The binder covered a surface of β-strands and adjoining loops on the cyanophage baseplate Pam3 plug gp18 domain-containing protein, where the target's N-terminal segment lies near strands from much later in its chain.

Target sequence: MANFYEIPFSPAPQAFRVTLSGVEYTLTVQYRAADDAGWMLDIADANGAPIIGGLPLVTGTDLLAPYAYLGLGGRLWVQGADNPDNTPTFDDLGVGSHVLWVTD

Starting minibinder, 86 residues: DLRFENFVYDEKDYKSEDDLKDAMKKKAKKVIDKAKKDGIKEQLVLVTVRRLEGGEIKYQTFYAYYDAKKPKDEVELEILKVANPN

This is the structural model for those sequences.
Amino acid sequence: MANFYEIPFSPAPQAFRVTLSGVEYTLTVQYRAADDAGWMLDIADANGAPIIGGLPLVTGTDLLAPYAYLGLGGRLWVQGADNPDNTPTFDDLGVGSHVLWVTD
Amino acid sequence: DLRFENFVYDEKDYKSEDDLKDAMKKKAKKVIDKAKKDGIKEQLVLVTVRRLEGGEIKYQTFYAYYDAKKPKDEVELEILKVANPN
């Protein structure tokens, strides 16, 4: 049985702490307009030590699948605002689009 | 893999909370019934309600989830919880 949680991003470059499955992380997002790269996520531990850097917030896949060896304990999915398949825009991150932490 | 659908409802379009929740549940059920017929392994349905509270618009998101490995007889709407921000 999967459980779904929303990570509360805002459409602004930001860093904040969040607890995911009992573990605290520091999440940083930046928007990269060059090359249409879009919103990029860095995941660090509670002390700021980097875990995953430069993770693009795209739809259609579990963003943590290539990092299964890290054992973070969840899937990370992105759903576009009006069309769930559309990558979040500069203005809609966390407003209409959803970044979901998914646990079993 | 996981298939998504999302819908937005306005509280003002309904005469009661029960009518609103019935409409949302019926919509989620239609999506999940189609997912079952289509052989979908996992379906997530997000349903967001726009509410007017004290002159301010507030949003509340619910979800319904279907897993072909553990199907349920009824479709239930759950509140989409926010991960605990610091």

Nothing here was measured: all structures were computed, and every binding outcome was inferred from them. Each mutant was made from the best design so far, called the parent, and its changes were kept only where stated.

## L2M and L80F

Binder L2, on the first strand, rested on target W77, while L80, in the C-terminal loop, lay against target F4, Y5, E6 and L100. This mutant was predicted to be a worse binder than the parent. It had no reliable pose, and neither change could be blamed alone.

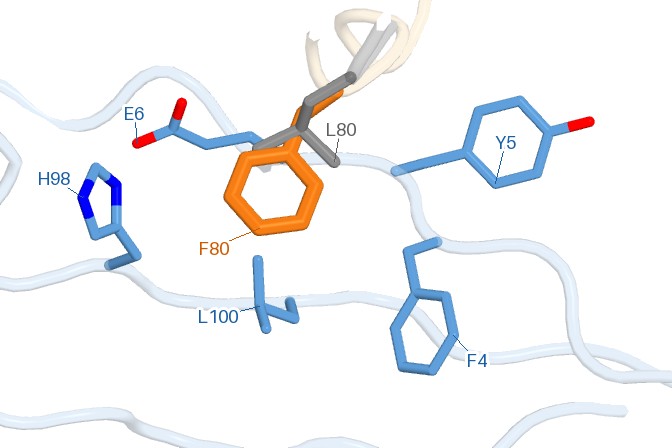
L80F beside target F4, Y5, E6, H98 and L100, with the old side chain gray, the new one orange and target residues blue. In every panel, a dashed line is a polar contact in that particular model; the description keeps to bonds found in a majority of the models.

## N86D

The binder's terminal N86 hydrogen-bonded to target E24 and, backbone to backbone, to R17. With N86D, predicted binding stayed where it was. The aspartate held no lasting contact, suggesting that those bonds contributed little.

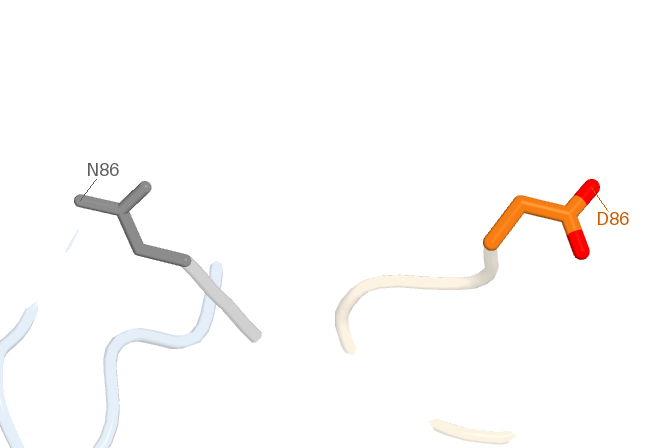
N86D, with the old binder laid onto the new pose.

## K72H

Binder loop residue K72 grazed target M1. The K72H mutant was modelled to bind much like the parent. Histidine also only brushed M1, as might be expected at the interface rim.

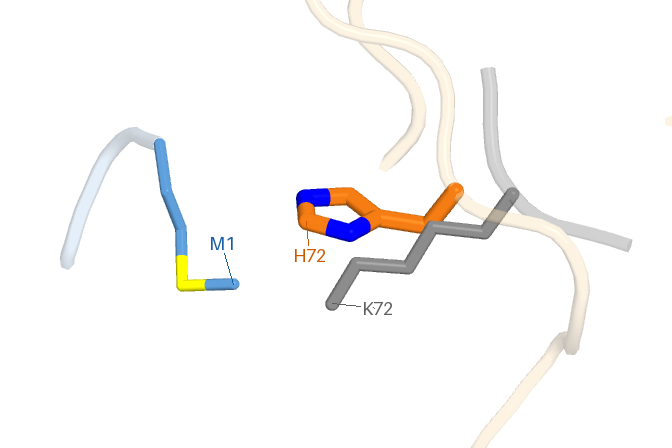
K72H beside target M1.

## V8K

V8, on the binder's first strand, had no consistent target contact. The binder with V8K was predicted to outbind the parent by a wide margin, and replaced it. Lysine formed a salt bridge with target D82, its length and positive charge apparently recruiting an acidic loop residue that valine could not engage.

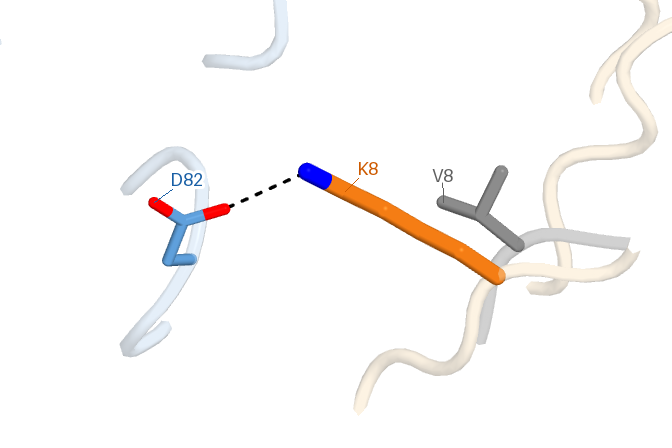
V8K beside target D82.

## F4I

The binder's own F4, on the same strand, lay against target W77, Q79, P84 and L100. F4I made for a better predicted binder and was carried forward. Isoleucine retained only Q79 and P84. Elsewhere, binder L80 replaced L46 against target H98, and binder N6 lost a hydrogen bond to target G80. A β-branched residue may have suited the strand, but the contacts alone did not explain the gain.

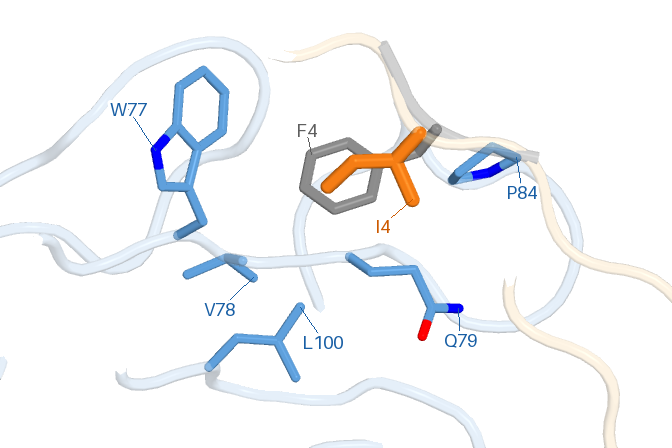
F4I among target W77, V78, Q79, P84 and L100.

## V82L

V82, in the binder's C-terminal loop, sat on target P8. The V82L mutant was computed to be about as good a binder as the parent. Leucine touched target E6 instead, and binder K81 left target Y5, apparently an even trade.

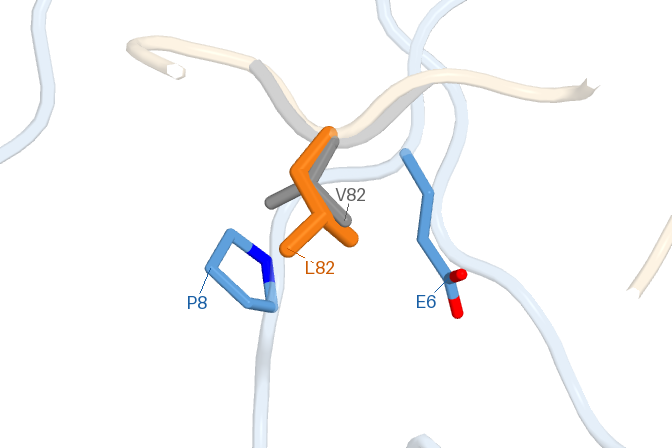
V82L beside target E6 and P8.

## T48S and L80Q

T48, on the binder's second strand, skimmed target H98, while binder L80 nestled among target F4, Y5, E6, H98 and L100. With T48S and L80Q, predicted binding became far worse. No dependable pose emerged. A polar amide in leucine's largely nonpolar site seemed the likelier cause, although this mutant did not separate the changes.

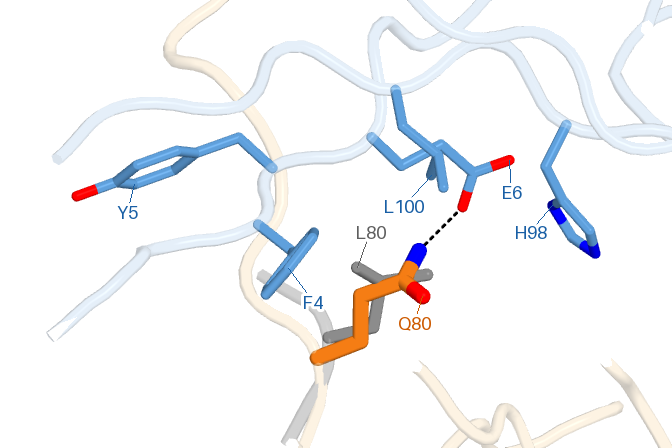
L80Q among target F4, Y5, E6, H98 and L100.

## L80K

L80K alone replaced the same leucine within that cluster of target residues. The mutant was predicted to bind far more loosely. It could not be placed with confidence, plausibly because burying a charge costs hydration that nonpolar neighbours cannot repay.

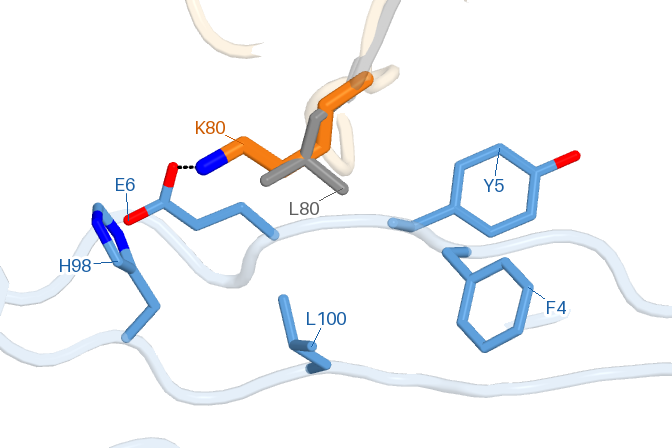
L80K among target F4, Y5, E6, H98 and L100.

## L44I and Y65D

Binder L44, on the second strand, touched target F4, and Y65, on the third, covered target M1, A2 and F4. The binder with L44I and Y65D was predicted to underperform the parent severely. Its pose was uncertain. Trading a ring for a short carboxylate probably removed hydrophobic packing, though L44I may have contributed.

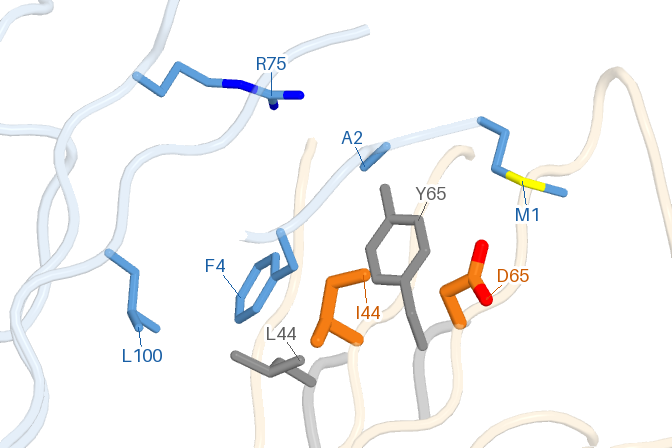
Y65D and L44I near target M1, A2, F4, R75 and L100.

## N6I and Y65W

On the binder's first strand, N6 touched target Q79 and P84 and hydrogen-bonded to the A81 backbone; binder Y65 covered the target's N-terminus. Together, N6I and Y65W made for essentially unchanged predicted binding. Isoleucine lost the hydrogen bond but met target Q79, D82 and P84, while tryptophan kept tyrosine's partners. Both changes may have been tolerated, or their effects may have cancelled.

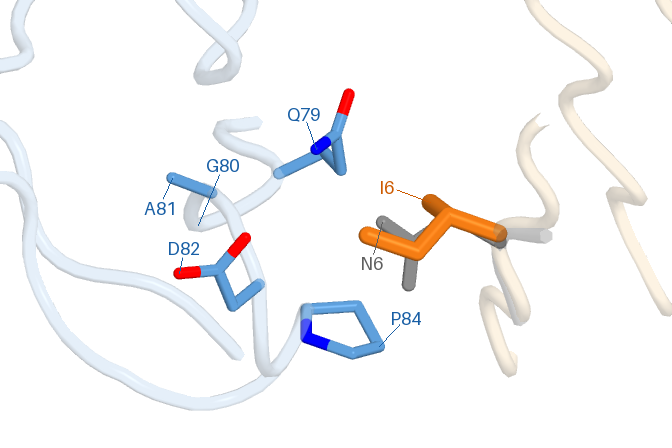
N6I near target Q79, G80, A81, D82 and P84.

## I4T and V82M

Binder I4 contacted target Q79 and P84, and binder V82 contacted target P8. The double mutant was a worse predicted binder than the parent. Threonine lost P84, while methionine kept P8 and added target E6. Target H98 passed from binder L80 back to L46, and binder N6 regained its bond to target G80. Reduced nonpolar packing at position 4 was a plausible cause, but was not isolated.

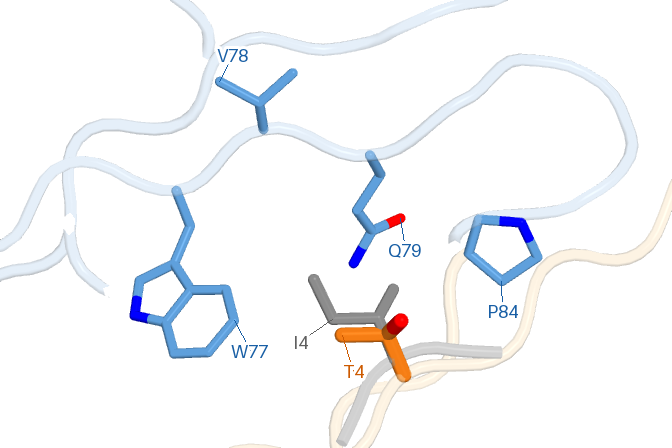
I4T near target W77, V78, Q79 and P84.

## L46F

L46, on the binder's second strand, leaned on target Q79. With L46F, modelled binding became far worse. Phenylalanine kept Q79 and reached target L100, but binder Y65 lost target M1. The bulkier ring may have disturbed the fit between the two surfaces.

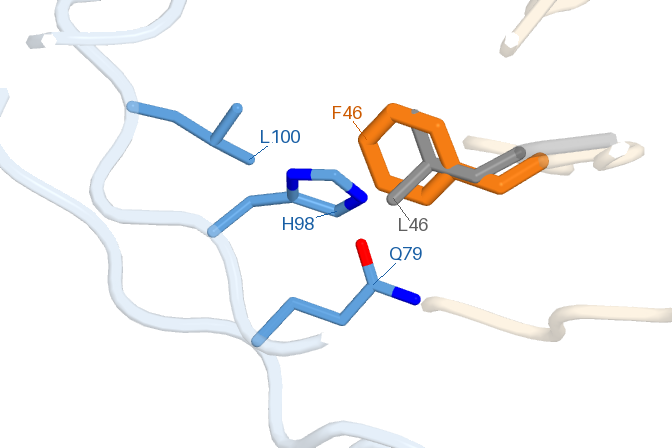
L46F beside target Q79, H98 and L100.

## T61H and N84Y

Binder T61, on the third strand, lightly touched target H98, and loop residue N84 brushed target V18 and T19. With T61H and N84Y, the binder was expected to bind more loosely. Histidine packed against H98, which binder L80 lost, and residue 84 made a backbone hydrogen bond with T19. Disturbing L80 may have outweighed these additions, though neither change was tested alone.

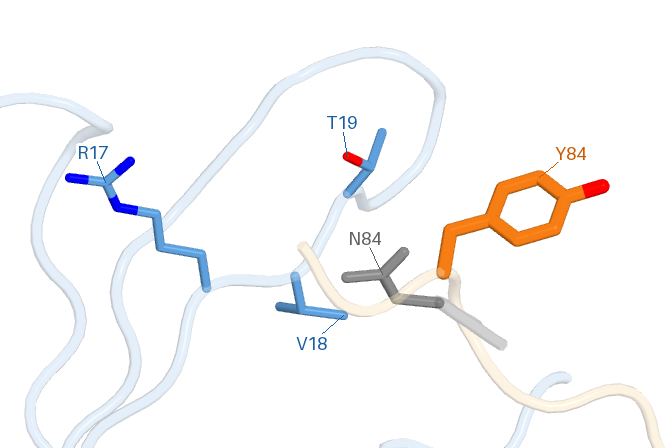
N84Y beside target R17, V18 and T19.

## Y65M

Y65M removed the binder ring that covered target M1, A2 and F4. This mutant was predicted to fall far short of the parent. No trustworthy pose was found, suggesting that a flexible hydrophobic chain could not substitute for a broad aromatic face.

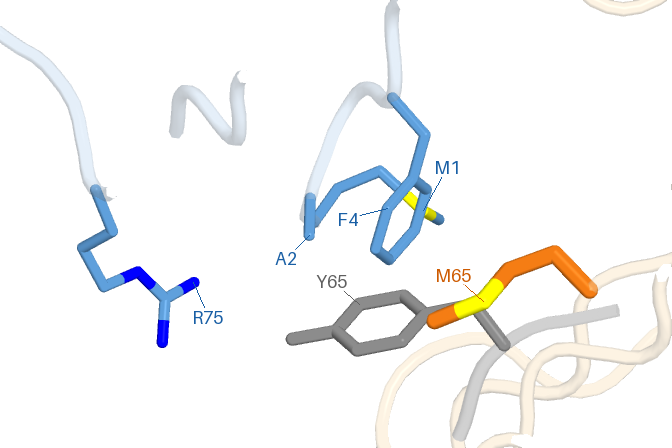
Y65M near target M1, A2, F4 and R75.

## N6L and E78K

Binder N6 contacted target Q79, P84 and the A81 backbone, whereas binder loop residue E78 had no stable partner. N6L and E78K made for a better predicted binder, which became the parent. Leucine rested on P84 alone, and lysine just reached target N3. Nonpolar packing on proline or the charge reversal could have helped, and credit could not be divided.

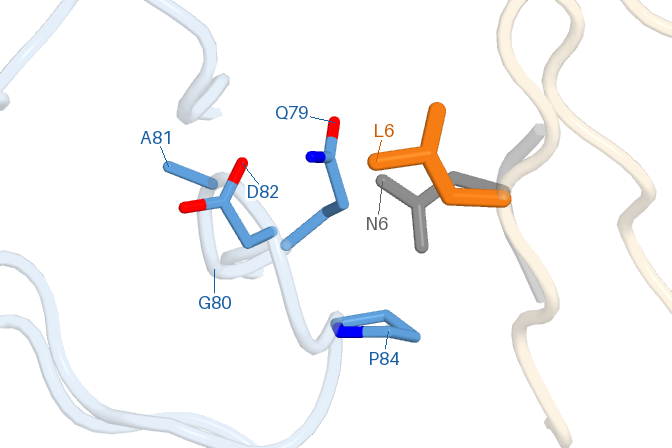
N6L near target Q79, G80, A81, D82 and P84.

## L80E

Binder L80 still sat among target F4, Y5, E6, H98 and L100. The L80E mutant was predicted to be a far worse binder than the parent. It lacked a reliable pose, as the lysine mutant had, implying that this site accepted neither charge.

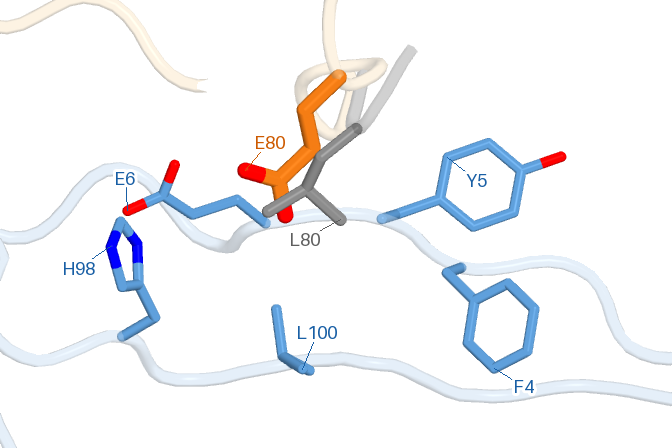
L80E among target F4, Y5, E6, H98 and L100.

## T48R

In this parent, binder T48 made no persistent target contact. With T48R, computed binding stayed about level. Arginine hydrogen-bonded to target Q79, but binder I4 lost Q79 and binder L80 lost target H98, perhaps offsetting the new bond.

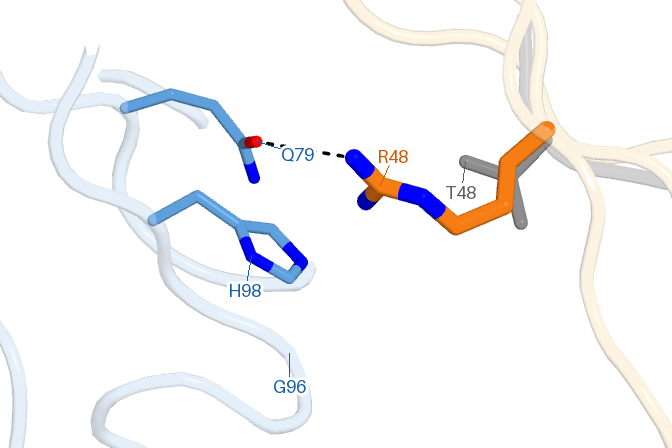
T48R near target Q79, G96 and H98.

## Y65F

Y65F removed only the hydroxyl from the binder ring lying on target M1, A2 and F4. The mutant was predicted to bind much like the parent. Phenylalanine kept the same partners, supporting the inference that the ring was what mattered.

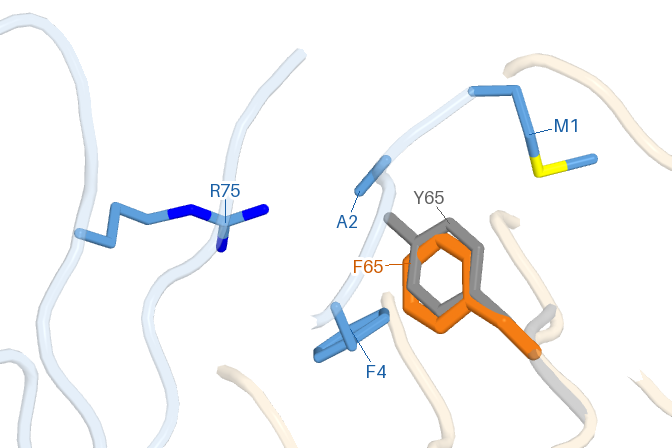
Y65F near target M1, A2, F4 and R75.

## K70M

Binder loop residue K70 made glancing contact with target M1. The binder with K70M matched the parent in predicted binding. Methionine remained equally peripheral, and a new contact between binder N86 and target E24 brought no evident benefit.

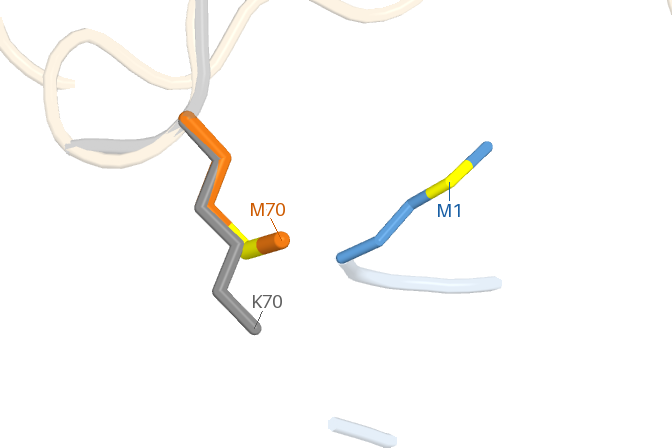
K70M beside target M1.

## The resulting interface

The best design carried F4I, N6L, V8K and E78K, and was predicted to bind far better than the start, with a confidently modelled interface.

Final sequence: DLRIELFKYDEKDYKSEDDLKDAMKKKAKKVIDKAKKDGIKEQLVLVTVRRLEGGEIKYQTFYAYYDAKKPKDEVELKILKVANPN

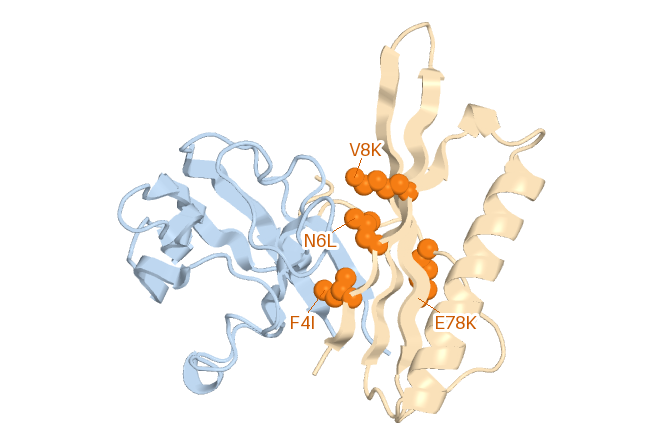
The final complex, with the target pale blue, the binder pale orange and side chains that differ from the start as orange spheres.

The predictions favored a hydrophobic centre around target F4, with leucine at binder position 80 and an aromatic ring at 65, supported by binder L2, L44 and Y63. Alongside it, binder K81 and A83 paired with the backbone of target E6, and binder E42 formed a salt bridge with target R75. On the binder's first strand, they favored lysine at 8 opposite target D82 and isoleucine at 4 against target Q79 and P84; leucine at 6 was favored together with lysine at 78. They argued against charge at 80, and probably a polar amide there, against losing the ring at 65, and against phenylalanine's bulk at 46. The single changes tried at binder positions 48, 70, 72, 82 and 86 offered no predicted advantage.